# Side-chain swaps in a minibinder against a PepSY-family protein

The target is a peptidase propeptide and YPEB domain-containing protein from Gammaproteobacteria, or possibly one domain of it. The site considered here comprises a largely hydrophobic N-terminal helix, the histidine- and glycine-rich loop beyond it, and strands and loops toward the C-terminus.

Target sequence: MIRKALTIFTLLFLFQAPNALAHGGGHGPIDEGQARALAADVTHQFADSDPGLGFGTLAASWKEIDPEAVKMHVKGAGYYIVSLENKTEGKTLYILMSATGSVFDANFTGEFPKVK

Starting binder, 76 residues: SPVQAYMELSDEQFRKLMQFEEAMSNRSARRMRRMLLRVQEEGLSDAEAEAALAEVVAGFSAEERQVFDEFMQALQ

This is the structural model for those sequences.
Amino acid sequence: MIRKALTIFTLLFLFQAPNALAHGGGHGPIDEGQARALAADVTHQFADSDPGLGFGTLAASWKEIDPEAVKMHVKGAGYYIVSLENKTEGKTLYILMSATGSVFDANFTGEFPKVK
Amino acid sequence: SPVQAYMELSDEQFRKLMQFEEAMSNRSARRMRRMLLRVQEEGLSDAEAEAALAEVVAGFSAEERQVFDEFMQALQ
């Protein structure tokens, strides 16, 4: 039990965006602009190394997503889903994050069963 | 891994985790982060990690403690 809880807390509190950390020690609600910026940064990281989410390492074209193609897909209670359209690959990536900037999951469908 | 632990959460467990995370003050979040780094860097045993977490929880407000307890209960 303790190790499972610590693993979840590590995801929540240690894997935050650098910008969120700079704004006051890393914990408070981020706005939609910050959420879109985080999603773009995380997507860039997914193109550098495999995040372990079932789709492998993203193609290099994902590092060059037009900021206008990064949109708030869902603003939910305590979370955001941000979409990134990659016209080069003909795909849209969806990033699930907490309202304070912890990234939990990503996929190409935009459906996250845990947030209904 | 952290991703695997997230994938194993039920929908209810995840919602309670989000409520806990949203309720935490900046101070409590910093203390949690510092404790988690210590657990990793010092290789704390389960008993030591449990004590370290208890120390952080002792500093929670009543609201923070309530949402923390609800999440921990949901994990069981």

All structures and binding effects reported here are computed rather than measured. Each candidate makes its swaps in the best design so far, initially the starting binder, which has no reliable bound model.

## 1. Glu21 to Met

Glu21 to Met appears to be neutral for predicted binding. The methionine, in the binder's second helix, lies against target Leu12 and Phe13, but the starting design offers no dependable contacts for comparison. The swap is not kept.

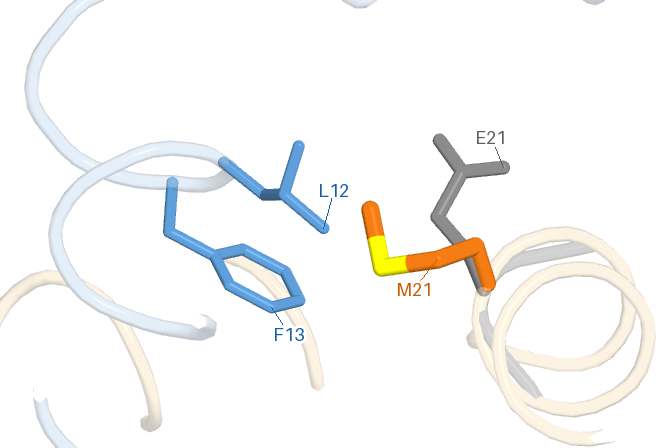
Glu21 to Met near target Leu12 and Phe13, with the old binder overlaid on the new pose (old side chain gray, new orange, target residues blue). Dashes in these pictures mark polar contacts in a single prediction; the text counts only contacts that most of the models share.

## 2. Asp11 to Leu and Met72 to Ser

Modelled together, Asp11 to Leu and Met72 to Ser leave binding about the same. They remove a charge from helix 2 and shorten a side chain in helix 5, yet the binder's placement remains uncertain. Neither is kept.

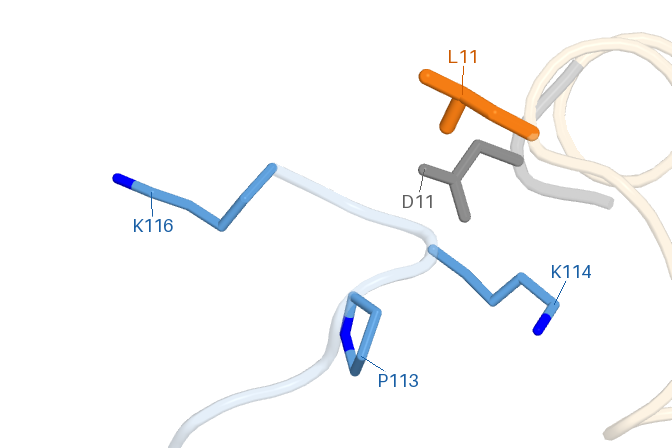
Asp11 to Leu, with target Pro113, Lys114 and Lys116.

## 3. Met7 to Gln and Met18 to Ile

Met7 to Gln with Met18 to Ile gives a gain in predicted affinity. A credible complex emerges, in which Gln7 of helix 1 makes a backbone hydrogen bond with target Lys114, and Ile18 of helix 2 rests on target Gly78 and Phe104. A branched hydrocarbon plausibly suits that nonpolar patch, although neither swap can be credited alone. This becomes the best design so far.

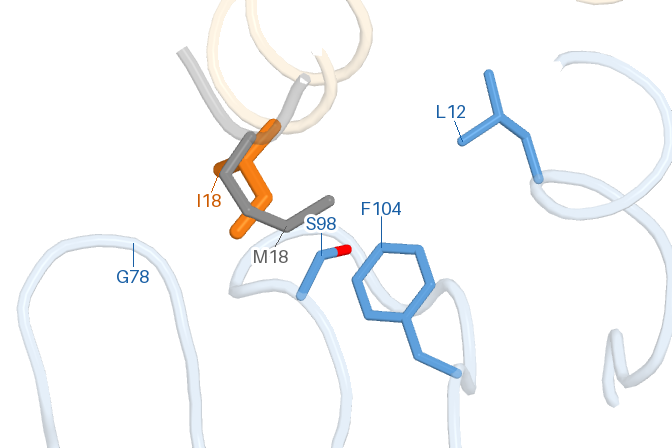
Met18 to Ile, with target Leu12, Gly78, Ser98 and Phe104.

## 4. Phe14 to Tyr and Gln76 to Lys

Following Phe14 to Tyr and Gln76 to Lys, the complex is predicted to be far less stable. Phe14, in helix 2, had nestled against target Phe104, Lys114 and Val115, while the terminal Gln76 touched target Met1. No reliable arrangement survives. Burying a hydroxyl may be costly, but the added charge could also contribute. Both are rejected.

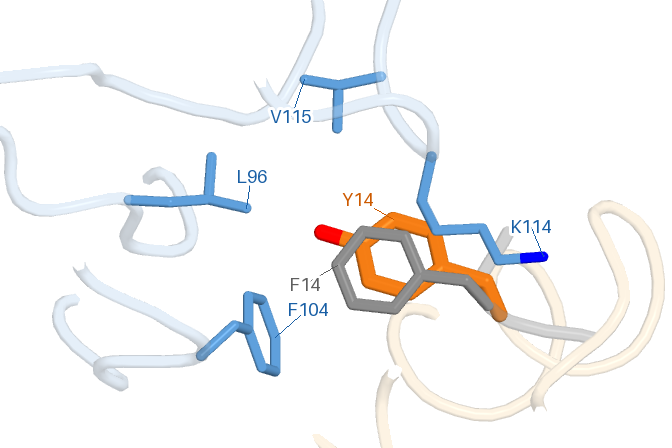
Phe14 to Tyr, with target Leu96, Phe104, Lys114 and Val115.

## 5. Ala29 to Val

If Ala29 is changed to Val, the binder is expected to bind worse. Both side chains reach from helix 3 to target Phe13 and His27, and binder Arg33 even gains a hydrogen bond to the backbone of that phenylalanine. The contacts do not explain the loss, though valine's branching is generally less comfortable in a helix. Alanine stays.

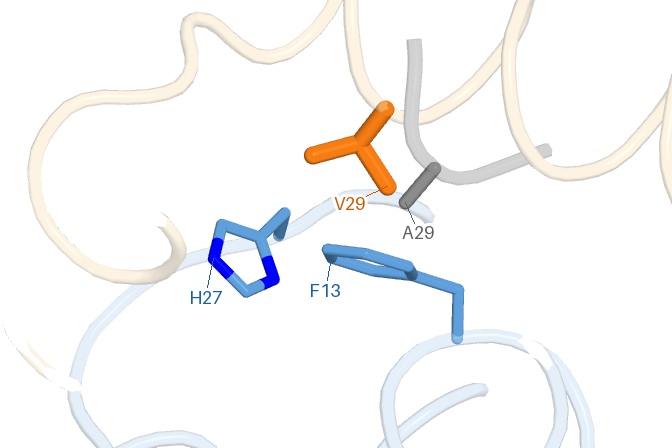
Ala29 to Val, with target Phe13 and His27.

## 6. Glu21 to Met and Val39 to Leu

Combining Glu21 to Met with Val39 to Leu should weaken predicted binding. In this background Glu21 hydrogen-bonds to target Ser98, Thr100 and Ser102, and makes a backbone hydrogen bond with target His27. Methionine offers only nonpolar contact with target Leu12 and Phe13, and binder Asn26 and Ala29 also lose hold of the histidine. Leu39, in helix 3, meets target Leu6 more fully than valine did, but the polar losses probably dominate. Neither is kept.

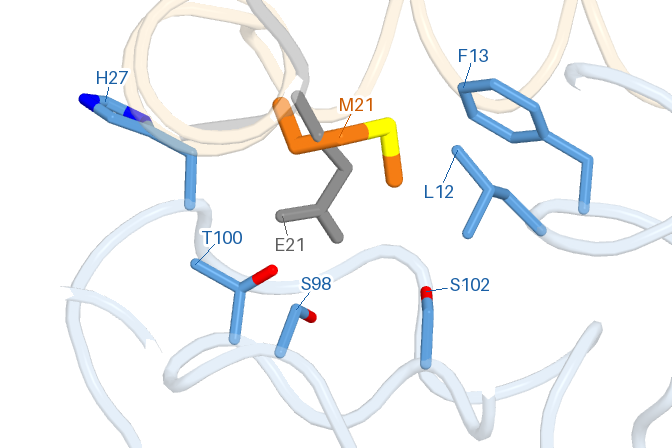
Glu21 to Met, with target Leu12, Phe13, His27, Ser98, Thr100 and Ser102.

## 7. Gln7 to Ala and Phe14 to Lys

Gln7 to Ala with Phe14 to Lys amounts to a predicted loss for binding. The model no longer places the binder with confidence. Gln7's bond to target Lys114 involves backbone and might survive a swap, so the likelier cause is a charge replacing the ring beside target Phe104 and Val115. The pair is discarded without separating their effects.

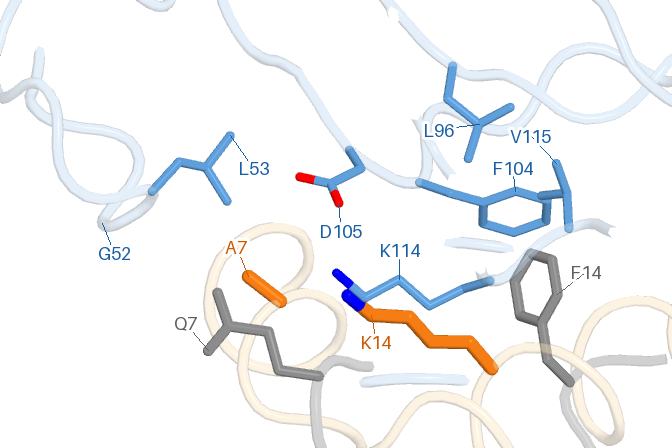
Phe14 to Lys and Gln7 to Ala, with target residues including Phe104, Asp105, Lys114 and Val115.

## 8. Val3 to Leu

Val3 to Leu appears to leave modelled binding unaffected. Valine, in helix 1, touches target Leu53, while leucine also reaches target Leu11, Phe15 and Phe104, and binder Gln7 gains a hydrogen bond to target Asp105. The broader contact brings no evident benefit, and valine stays.

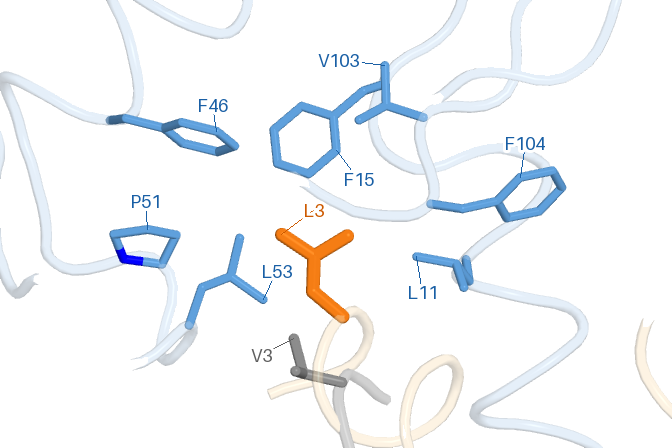
Val3 to Leu, with target residues including Leu11, Phe15, Leu53 and Phe104.

## 9. Pro2 to Asp

Pro2 to Asp brings a large loss in predicted affinity. Proline, at the start of helix 1, lies on target Thr7 and Leu11, whereas the aspartate variant has no dependable pose. A carboxylate is presumably hard to strip of water against this mostly nonpolar helix. Proline is retained.

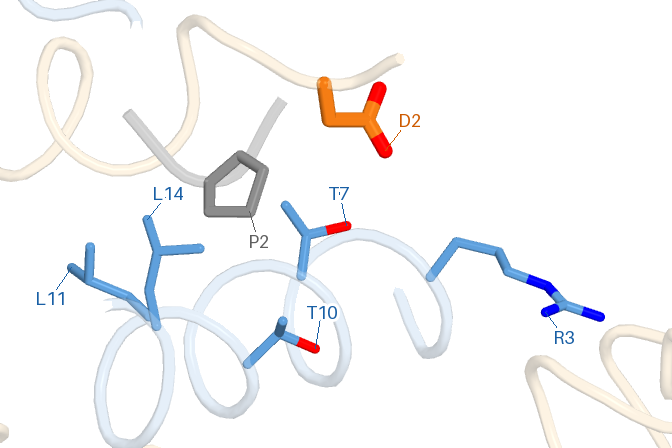
Pro2 to Asp overlaid on the earlier design's pose, with target residues including Thr7, Thr10 and Leu11.

## 10. Leu37 to Arg

After Leu37 to Arg, the computed complex is more stable. Neither side chain at this helix 3 position holds a lasting contact with the target, so the interface does not explain the gain. Arginine may simply suit a solvent-facing position better. This becomes the best design so far.

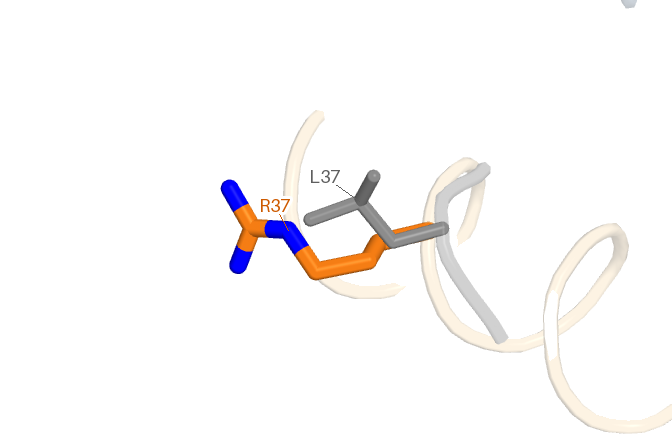
Leu37 to Arg, with no target residue near enough to be drawn.

## 11. Ala5 to Leu and Ile18 to Glu

With Ala5 to Leu and Ile18 to Glu, the binder is expected to bind far worse. Ala5, in helix 1, only grazed target Thr7 and Ile8, while Ile18 covered target Gly78 and Phe104. The binder's placement is now uncertain. Leucine may crowd the target helix, or glutamate may be unable to satisfy its charge on the nonpolar patch. Both are rejected.

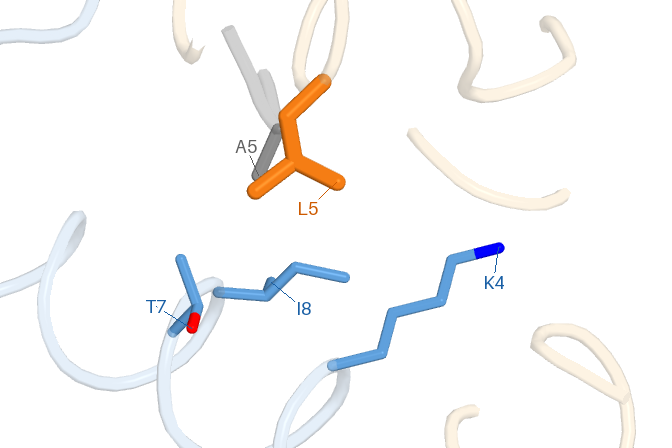
Ala5 to Leu overlaid on the earlier design's pose, with target Lys4, Thr7 and Ile8.

## 12. Met24 to Phe and Ala49 to Ser

Introducing Met24 to Phe and Ala49 to Ser should make little difference to predicted binding. Loop residue 24 still touches target His27 and adds target Phe13, but loses its backbone hydrogen bond with the histidine. Ser49, in helix 4, hydrogen-bonds to target Arg3, which alanine only brushed. Helix 1 also exchanges some partners. These changes may cancel, and neither swap is kept.

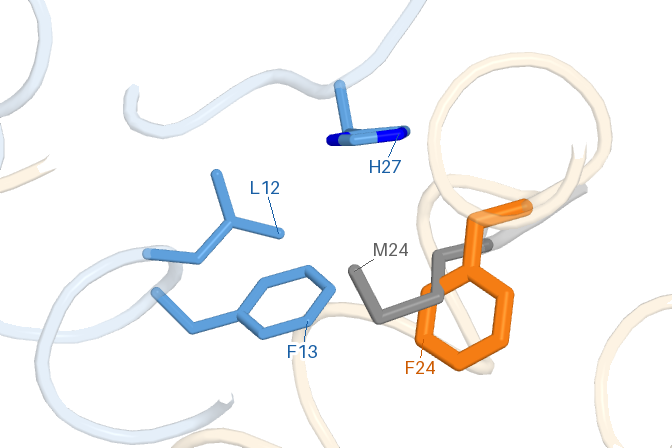
Met24 to Phe, with target Leu12, Phe13 and His27.

## 13. Glu21 to Leu and Met24 to Thr

Glu21 to Leu with Met24 to Thr amounts to a large predicted loss for binding. Leu21 lies against target Leu12, Phe13, Ser102 and Phe104 but cannot reproduce glutamate's hydrogen bonds. Thr24 touches target Phe13, and both positions let go of target His27. Binder Tyr6 also loses its hydrogen bonds with target Asp105 and Lys114. New hydrophobic contact seems a poor substitute for this polar network, and the pair is discarded.

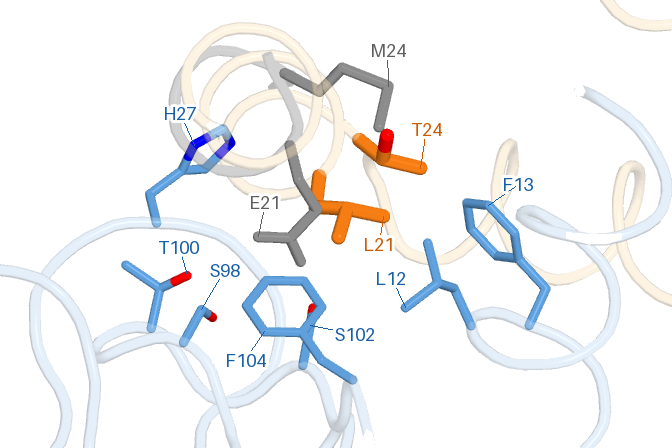
Glu21 to Leu and Met24 to Thr, with target residues including Phe13, His27, Ser98, Thr100 and Ser102.

## 14. Glu21 to Met

Modelled alone in the best design so far, Glu21 to Met severely impairs binding. The carboxylate that engaged target Ser98, Thr100 and Ser102 is gone, and no trustworthy pose remains. The same swap was probably neutral in candidate 1 because the starting binder had no settled interface to lose. Glutamate stays.

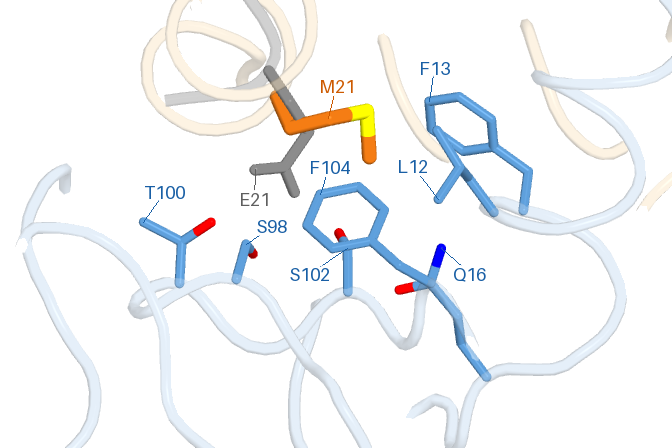
Glu21 to Met, with target residues including Leu12, Phe13, Ser98, Thr100 and Ser102.

## 15. Phe14 to Leu

Phe14 to Leu makes no real difference to predicted affinity. Leucine keeps contact with target Phe104 and Lys114, though not Val115. Binder Tyr6 trades its hydrogen bonds with target Asp105 and Lys114 for one to the backbone of target Leu12. Alongside the tyrosine and lysine candidates, this suggests that position 14 needs hydrophobicity more than an aromatic ring. The swap is not kept.

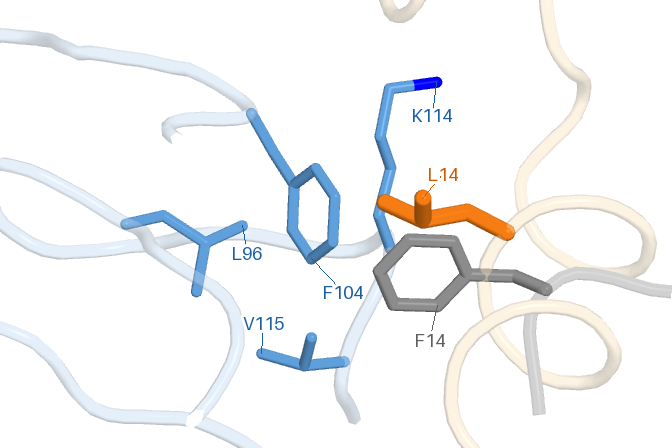
Phe14 to Leu, with target Leu96, Phe104, Lys114 and Val115.

## 16. Leu36 to Met

Following Leu36 to Met, the modelled complex is far less stable. Leucine, in helix 3, fits against target Leu6, Phe9 and Phe13, while methionine exchanges Phe13 for target Leu14. Binder Tyr6 loses its hydrogen bonds with target Asp105 and Lys114, and binder Asn26 slips off target His27. Leucine's branched shape may help hold the wider interface in register, and it is retained.

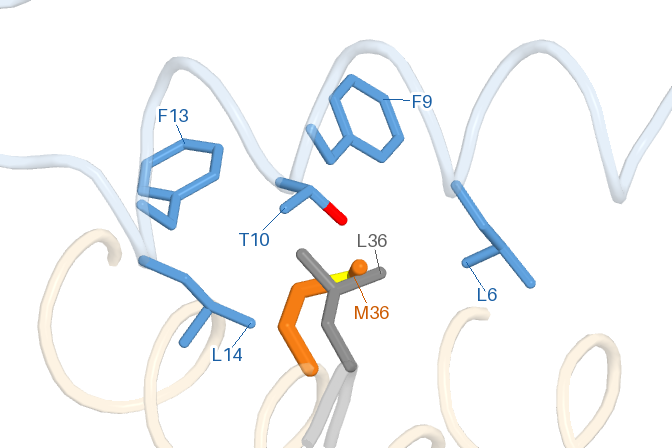
Leu36 to Met, with target Leu6, Phe9, Thr10, Phe13 and Leu14.

## 17. Asp11 to Lys

If Asp11 is changed to Lys, the binder is expected to bind far better. Aspartate scarcely reached target Pro113 and Lys114. Lysine lies along target Lys114 and Lys116 and hydrogen-bonds to the latter's backbone. Binder Glu22 gains contact with target Thr100, although Tyr6 loses its backbone bond with target Lys114. Among these like charges, the benefit probably comes from lysine's reach and its ability to donate a hydrogen bond. The swap is kept.

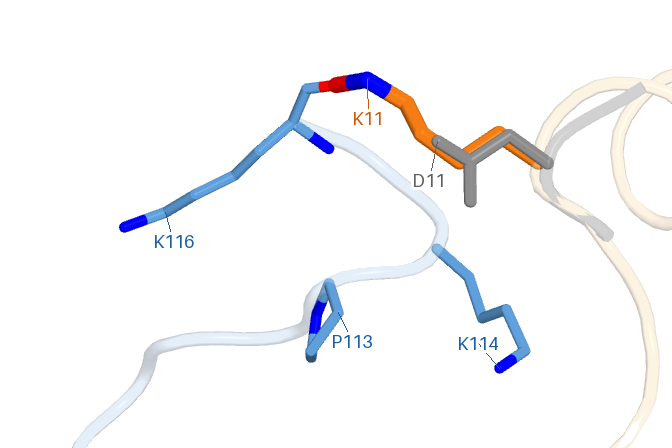
Asp11 to Lys, with target Pro113, Lys114 and Lys116.

## What the target asks of a binder

The best design overall carries Met7 to Gln, Asp11 to Lys, Met18 to Ile and Leu37 to Arg. It has a confidently modelled interface and is predicted to bind far better than the starting binder.

Final sequence: SPVQAYQELSKEQFRKLIQFEEAMSNRSARRMRRMLRRVQEEGLSDAEAEAALAEVVAGFSAEERQVFDEFMQALQ

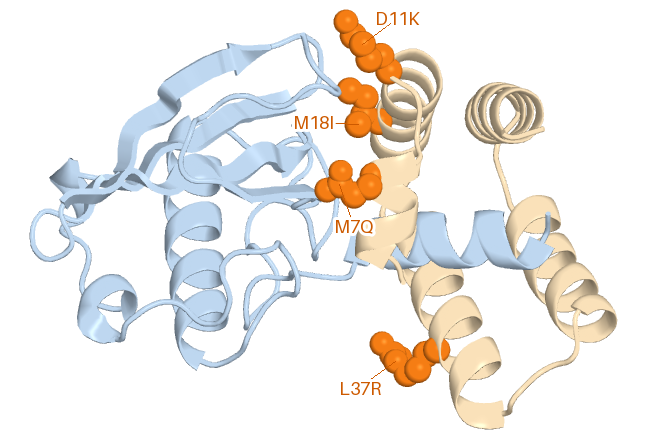
The final complex, with the target pale blue, the binder pale orange and the side chains that differ from the start as orange spheres.

The predictions favor a nonpolar cradle for the target's N-terminal helix, including binder Pro2, Leu17, Phe20, Met32, Leu36, Phe71, Met72 and Leu75. Proline at 2 and leucine at 36 are supported by individual swaps, as is alanine at nearby position 29. Around target Phe104, they favor phenylalanine or leucine at binder position 14 and, less certainly, isoleucine at 18.

Polar contacts appear to fix the arrangement. Binder Glu21 engages the target's Ser98, Thr100 and Ser102 hydroxyls, and binder Lys11 reaches the backbone of target Lys116. The final model also pairs binder Tyr6 with target Asp105, Asn26 with the target's His27 loop, and Asp46 with target Arg3, though none of these binder residues is varied directly. Away from the interface, arginine is preferred to leucine at 37.

The models argue against hydrophobic replacements for Glu21, aspartate at 2, valine at 29 and methionine at 36. Polar or charged groups at 14 and 18 are also suspect, although that evidence comes only from paired swaps. Additional nonpolar contact does not by itself ensure better predicted binding.